Mutating a nanobody against a Planctomycetota response regulatory domain

The surface this nanobody covers combines a largely hydrophobic strand, a neighbouring helix with small side chains, nearby loops and a charged C-terminal tail. It belongs to a response regulatory domain-containing protein from unclassified Planctomycetota. All structures and outcomes described here are computed predictions, not laboratory measurements.

Target sequence: MVSEQKRILAVDDNGAMLKVVRFTLERAGFHVTTARNGREAWDLLQREDFDLVLTDYQMPEMTGETLSRRMREVERLRDVPIIILSAKGLEINLDRLLAELKIHEIVLKPFSPSGLVATVEACLDKEARVV

Starting nanobody: QVQLQESGGGLVQAGDSLRLSCAASGRTSAIATMGWFRQAPGKEREFVAASGLSTYYADSVKGRFTISRNNAKNTVYLQMNSLKPEDTAVYYCVASYNYYYGAPQYAALYRYWGQGTQVTVSS

This is the structural model for those sequences.
């Protein structure tokens, strides 16, 4: 019997980061689709279903915040888990994102591979955050 | 997947010491960082200390508080010496699957929070 593989959209304008994220999550058993910016990610979200979106915060053209806000405005995407990858120094915005946009987790770069996998698994299990 | 249970809070007098403990259960092998925040009445939650790759302290507690950790027991401790009335707060144990390189103070980074334990320091 074959279990359905969870599908992750990984969004980052840094191609090397995307390769690391893809390799890490694929080894853990996930299907990973990548996007180099928010516009590309948005186009993919219109065409395919994903179980989780993992997105960088600071990207040209469309930030992870703008992408997340657009997702929450569409019924089909409203409850898809979102993880933000963030550089140090975004505390104020990140607190607001958790409260307003139902962001499931914020992961600082650089991240450990096992930490990233554990975070994705926790978000897919729909564990409640206490904030 | 992770549950945190604090213990050791109570009422003490200024100058006293108190030791808080927090035991983690569930998926504990993935925990990278454990720490403590506190919240005084009417105030925002405030970072106290974190233990990950290094230890980190808020300036207000440096030299008085010591964080330590027993990974075999999945337990973090906060030794609080020379307590002051302004240390009065609910103390929350926190945990994350990620390390925070020089930036452990942001509450938004911690997925798991305990229910809190009250520490009251009277003058």
């Amino acid at each position: 019997m074959v279990s359905e593989q969870k599908r992750i959209l990984a969004v980052d304008d840094n191609g090397a980061m995307l390769k690391v994220v893809r390799f890490t999550l694929e080894r853990a058993g996930f299907h990973v689709t990548t996007a180099r910016n928010g516009r590309e990610a948005w186009d993919l979200l219109q065409r395919e279903d994903f179980d989780l979106v993992l997105t960088d915060y600071q990207m040209p053209e469309m930030t992870g915040e703008t992408l997340s806000r657009r997702m929450r405005e569409v019924e089909r995407l409203r409850d898809v888990p979102i993880i933000i990858l963030s550089a140090k120094g975004l505390e104020i915005n990140l607190d607001r994102l958790l409260a307003e946009l139902k962001i499931h987790e914020i992961v600082l770069k650089p991240f450990s591979p096992s930490g990233l996998v554990a975070t994705v698994e926790a978000c897919l299990d729909k564990e409640a955050r206490v904030v | 997947q992770v549950q945190l249970q604090e213990s050791g809070g109570g009422l003490v007098q200024a100058g006293d010491s108190l030791r808080l403990s927090c035991a983690a259960s569930g998926r504990t092998s993935a925990i990278a960082t454990m720490g403590w925040f506190r919240q005084a009445p009417g105030k925002e939650r405030e970072f106290v200390a974190a233990s990950g790759l290094s230890t980190y302290y808020a300036d207000s507690v440096k030299g008085r508080f010591t964080i330590s950790r027993n990974n075999a027991k999945n337990t973090v401790y906060l030794q609080m010496n020379s307590l002051k009335p302004e240390d009065t707060a609910v103390y929350y144990c926190v945990a994350s699957y990620n390390y925070y390189y020089g930036a452990p103070q942001y509450a938004a980074l911690y997925r798991y929070w305990g229910q809190g334990t009250q520490v009251t320091v009277s003058s």

Numbering runs sequentially along each chain and follows no antibody scheme. The binder's CDR3 loop makes most of the starting contacts: its Tyr97 rests on target helix residue Ala118, its Asn98, Tyr100 and Leu109 meet the strand, and its Arg111 forms salt bridges with target Glu105 and Glu127. Each step mutates the working design, meaning the best binder so far.

1. With Ala103Met and Tyr106Arg in CDR3, predicted affinity rises. Position 103 moves from target Lys88 to Gly89 and Leu90, and position 106 from target Glu91 to Leu94. Binder Tyr101 also gains contact with target Leu108 and a hydrogen bond to the target's Pro110 backbone. The flexible side chains may suit these leucines, though neither can be credited alone. Both are kept.

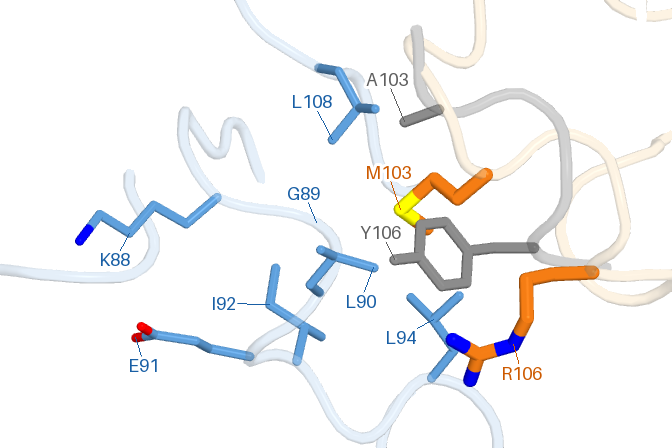
Ala103Met and Tyr106Arg near target Lys88, Gly89, Leu90, Glu91 and Leu94, with old side chains gray, new ones orange and target residues blue. Throughout, dashed lines are the polar contacts of just the one model drawn; the text counts only contacts that most of the models share.

2. Tyr97Gly with Tyr100Phe is predicted to weaken binding greatly. In the working design, Tyr97 covers target Gly115 and Ala118, while Tyr100 lies against target Leu108. The variant cannot be placed reliably and is dropped. Glycine probably leaves the helix uncovered and loosens the loop.

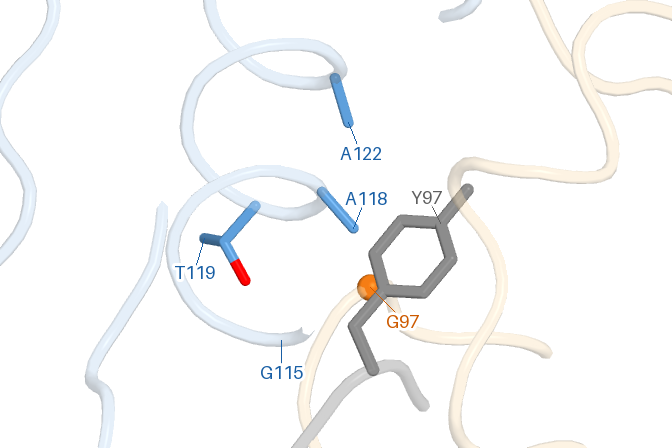
Tyr97Gly beside target Gly115, Ala118, Thr119 and Ala122.

3. The variant carrying Tyr97Thr and Tyr112Gln is expected to be a much weaker binder. It replaces both the ring on the helix and the tyrosine that hydrogen-bonds to target Glu127. The shorter side chains may not reach, but no dependable structure emerges to show this. Neither is kept.

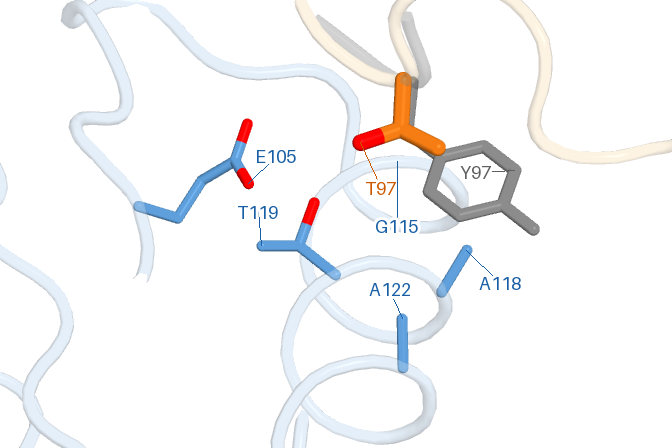
Tyr97Thr, overlaid on the earlier design's pose, with target Gly115, Ala118 and Thr119.

4. Leu109Phe and Arg111Lys make predicted affinity fall sharply. Binder Leu109 touches target Leu94, while binder Arg111 pairs with target Glu105 and hydrogen-bonds to the target backbone at His104 and Glu127. Lysine keeps the charge but may not sustain that network. The variant's placement is uncertain, and it is discarded.

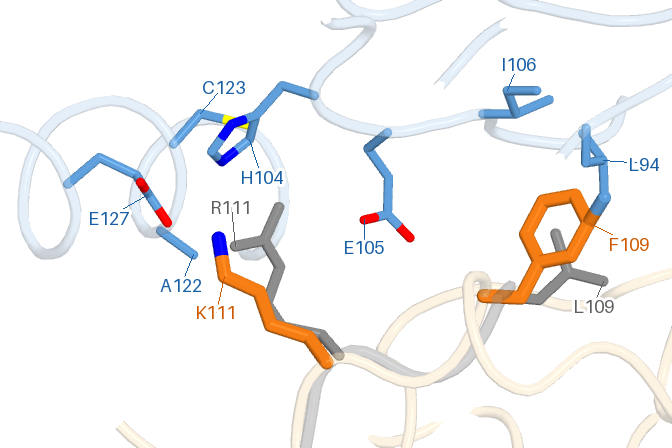
Leu109Phe and Arg111Lys among target Leu94, His104, Glu105 and Glu127.

5. Combining Tyr97Gly with Leu109Met is predicted to be strongly deleterious. The original residues contact the target's Gly115, Ala118 and Leu94, whereas the variant finds no convincing fit. Loss of the ring at 97, shared with steps 2 and 3, is the likeliest cause. The working design stands.

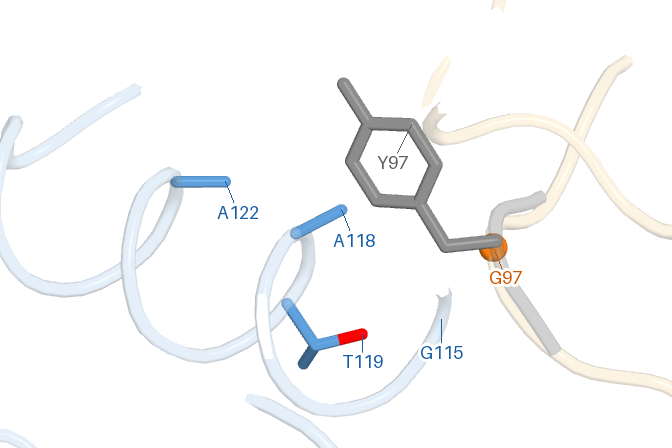
Tyr97Gly, superimposed on the earlier design's pose, near target Gly115 and Ala118.

6. With Tyr97Phe and Arg111Tyr, the modelled interaction gets weaker. Phenylalanine retains a ring for the helix, but tyrosine cannot replace arginine's salt bridge to target Glu105. That explanation is only an inference, since the new contacts cannot be trusted. The pair is dropped.

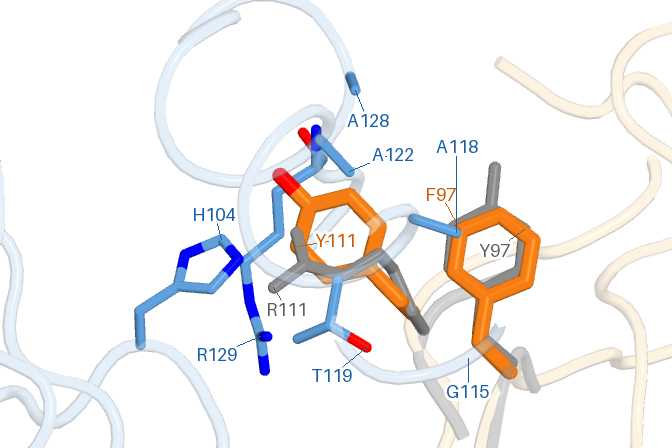
Tyr97Phe and Arg111Tyr with target His104, Gly115, Ala118 and Arg129.

7. Tyr100Leu and Gly102Asp are predicted to strengthen binding. The leucine only grazes target Leu108, where tyrosine rested, and the aspartate brushes target Gly89, where glycine had no steady partner. The benefit may be indirect: binder Asn98 trades its hydrogen bond to target Glu105 for bonds to the strand backbone at Ile106 and Leu108, and binder Tyr99 reaches target Phe111. Both mutations carry forward.

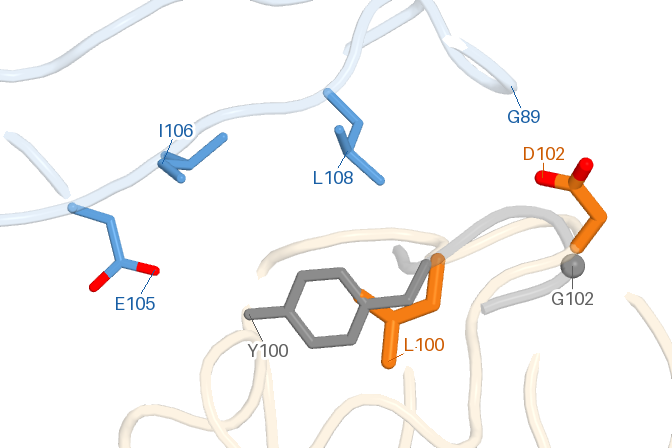
Tyr100Leu and Gly102Asp near target Gly89, Glu105, Ile106 and Leu108.

8. Predicted affinity falls with Tyr97Phe and Leu109Phe. The ring at 97 still covers target Gly115 and Ala118, and position 109 now reaches target Ile106 and Leu108 as well as Leu94. Binder Asn98, however, loses target Val107. A wider spread of contacts need not mean a better fit, and neither mutation is kept.

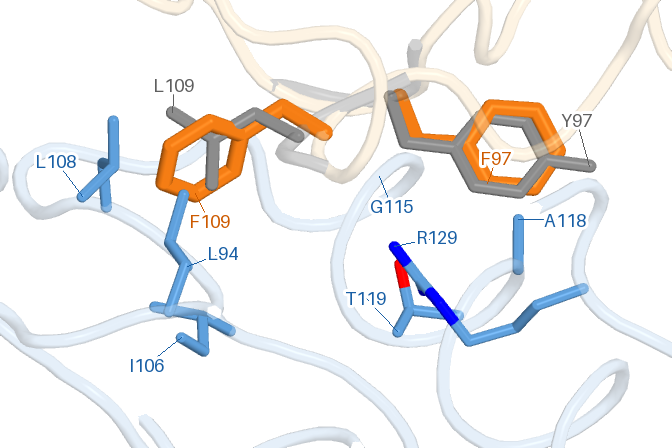
Tyr97Phe and Leu109Phe with target Leu94, Ile106, Leu108, Gly115 and Ala118.

9. Ser29Ile in CDR1, together with Tyr99Ala, is expected to give a far weaker binder. The serine only skims target Ser114, whereas the tyrosine lies against target Phe111 and Ser112. Removing the ring seems the more costly change, although no reliable complex is available to confirm it. Both are set aside.

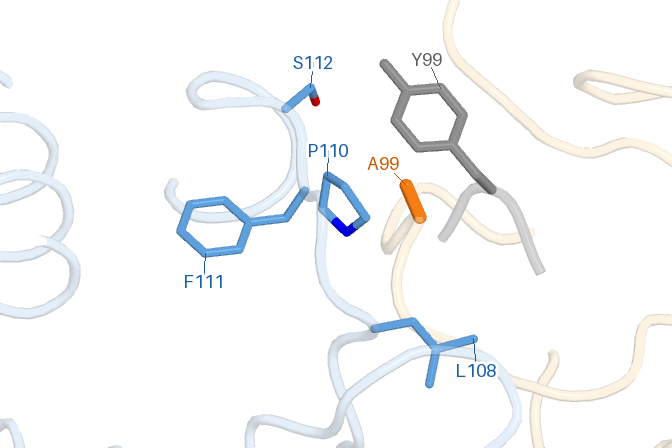
Tyr99Ala, placed on the earlier design's pose, beside target Pro110, Phe111 and Ser112.

10. Leu100Tyr with Asp102Asn is predicted to be deleterious. The restored tyrosine settles on target Leu108 again, and the asparagine lightly touches target Gly89 and Leu108. Meanwhile, the contacts that binder Asn98 and Tyr99 gained in step 7 disappear, suggesting that positions 100 and 102 influence how their neighbours sit. The working design keeps Leu100 and Asp102.

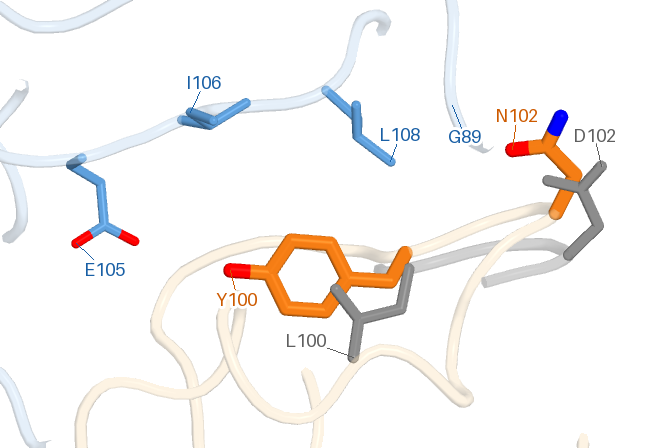
Leu100Tyr and Asp102Asn near target Gly89, Ile106 and Leu108.

11. After Tyr101Asp and Leu109Tyr, the modelled interaction gets much weaker. Binder Tyr101 spans target Lys88, Leu108 and Pro110 and bonds to the proline's backbone, but aspartate scarcely reaches the lysine. Position 109 adds target Ile106, while binder Tyr99 loses target Phe111 and Ser112. A short, charged side chain probably cannot stand in for the ring. The pair is discarded.

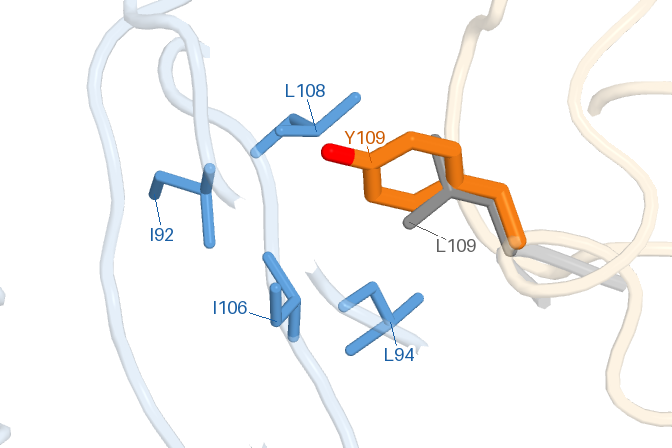
Leu109Tyr among target Ile92, Leu94, Ile106 and Leu108.

12. Ala107Ser, alone in CDR3, is predicted to be beneficial. Neither side chain makes steady contact with the target. Elsewhere, binder Met103 gains target Ile92, and binder Asn98 loses its bonds to the strand backbone, so those appear dispensable. A shift in loop shape is plausible, and the serine is kept.

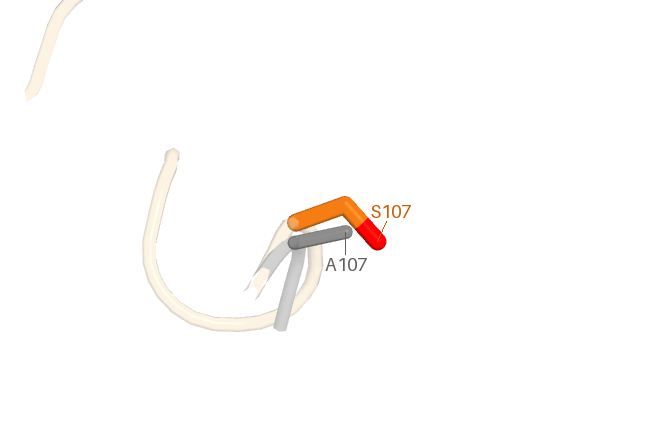
Ala107Ser, with no target residue near enough to draw.

13. Gly52Ser in CDR2 and Pro104Val in CDR3 raise predicted affinity. Neither position holds a target contact before or after, though binder Leu109 now reaches target Ile106. The contacts do little to explain the gain or assign it to either mutation. Both join the working design.

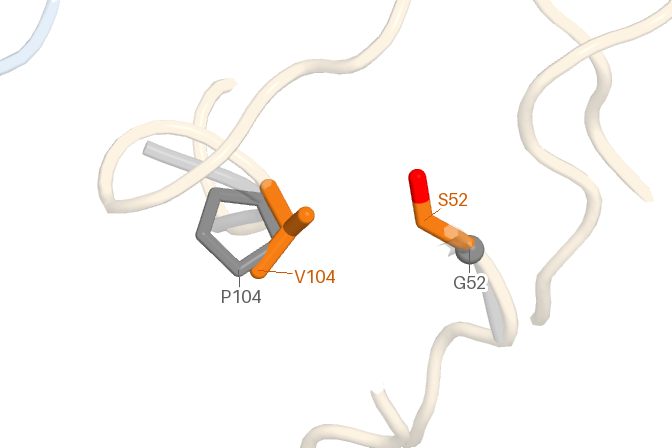
Gly52Ser and Pro104Val, with no target residue within drawing range.

14. On its own, Leu109Phe is predicted to weaken binding. Both side chains touch target Leu94 and Ile106, so the partners do not explain the difference. A branched aliphatic group may simply fit this patch better than a flat ring, which is consistent with steps 4, 8 and 11. Leucine stays.

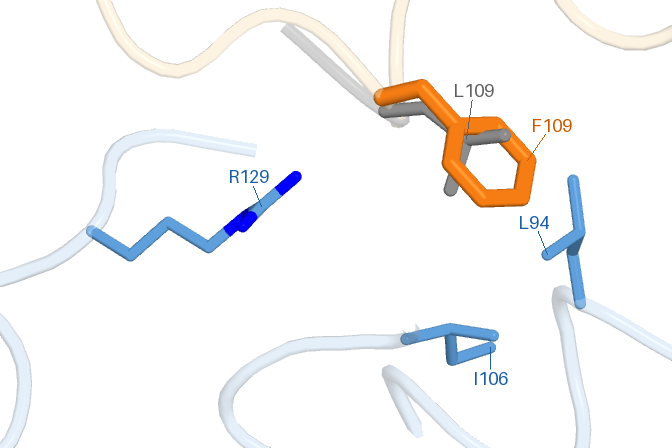
Leu109Phe beside target Leu94, Ile106 and Arg129.

15. With Ala108Tyr and Arg111Leu, predicted affinity falls steeply. Position 108 exchanges a backbone hydrogen bond to target Arg129 for contact with target Leu94, which binder Arg106 and Leu109 both lose. Position 111 gives up its salt bridge to target Glu105 and its contact with target Ala122. Crowding and lost charge pairing may both contribute, and neither mutation is kept.

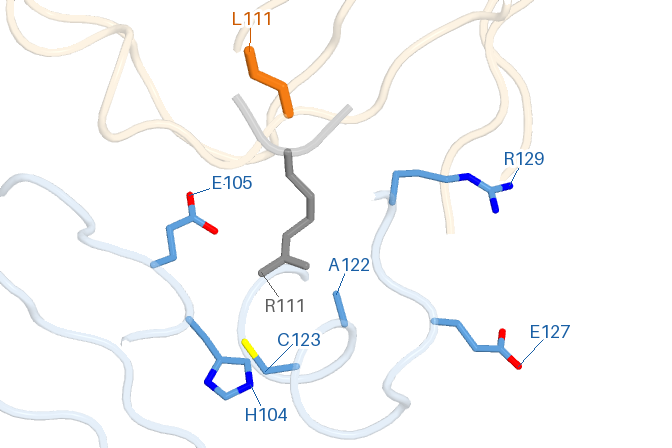
Arg111Leu near target Glu105, Ala122, Glu127 and Arg129.

16. Tyr101Glu is expected to make a much weaker binder. Glutamate retains target Leu108 but loses target Lys88 and Pro110, including the backbone hydrogen bond. This single mutation shows the value of the tyrosine directly: a negative charge near the lysine apparently cannot make up for the ring and its hydroxyl. The tyrosine stays.

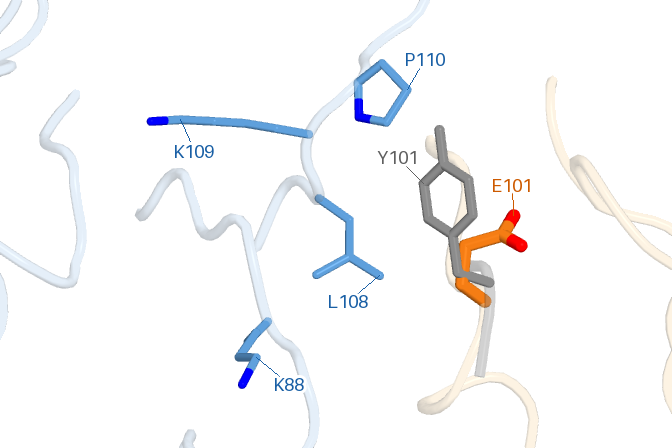
Tyr101Glu with target Lys88, Leu108, Lys109 and Pro110.

The best design overall is the one reached in step 13, carrying Gly52Ser, Tyr100Leu, Gly102Asp, Ala103Met, Pro104Val, Tyr106Arg and Ala107Ser. It is expected to be a far stronger binder than the starting nanobody, and its interface is modelled with confidence.

Final nanobody: QVQLQESGGGLVQAGDSLRLSCAASGRTSAIATMGWFRQAPGKEREFVAASSLSTYYADSVKGRFTISRNNAKNTVYLQMNSLKPEDTAVYYCVASYNYLYDMVQRSALYRYWGQGTQVTVSS

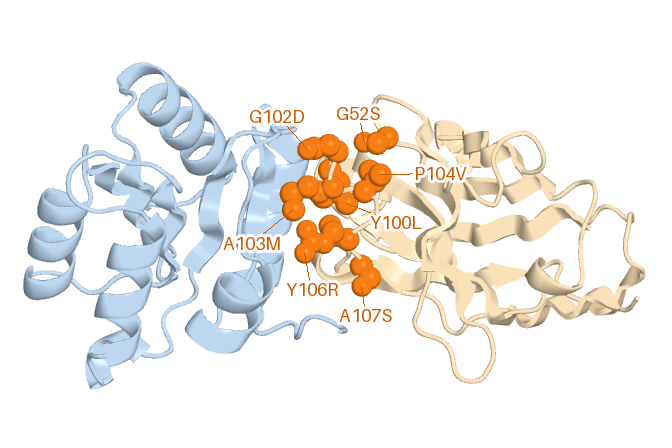
The final complex, with the target pale blue, the binder pale orange and side chains that differ from the start as orange spheres.

Against this target, the predictions favor a CDR3 with aromatic rings at 97, 99 and 101, covering the target's Gly115 and Ala118, its Phe111 and Ser112, and its Lys88, Leu108 and Pro110, respectively. They also favor arginine at 111 opposite target Glu105. Of these, only binder Tyr101 is tested alone. Binder Asn98 hydrogen-bonds to target Glu105 and Thr119, and binder Arg27 pairs with target Glu121, though neither is varied.

Around target Ile92, Leu94 and Ile106, the favored binder side chains are flexible or aliphatic: Met103, Arg106 and Leu109. The predictions also reward changes at positions with little direct contact, namely binder Leu100 with Asp102, Ser107, and Ser52 with Val104. They argue against small residues at 97 or 99, acidic residues at 101, aromatic bulk at 109 and perhaps 108, and replacing the binder's Arg111.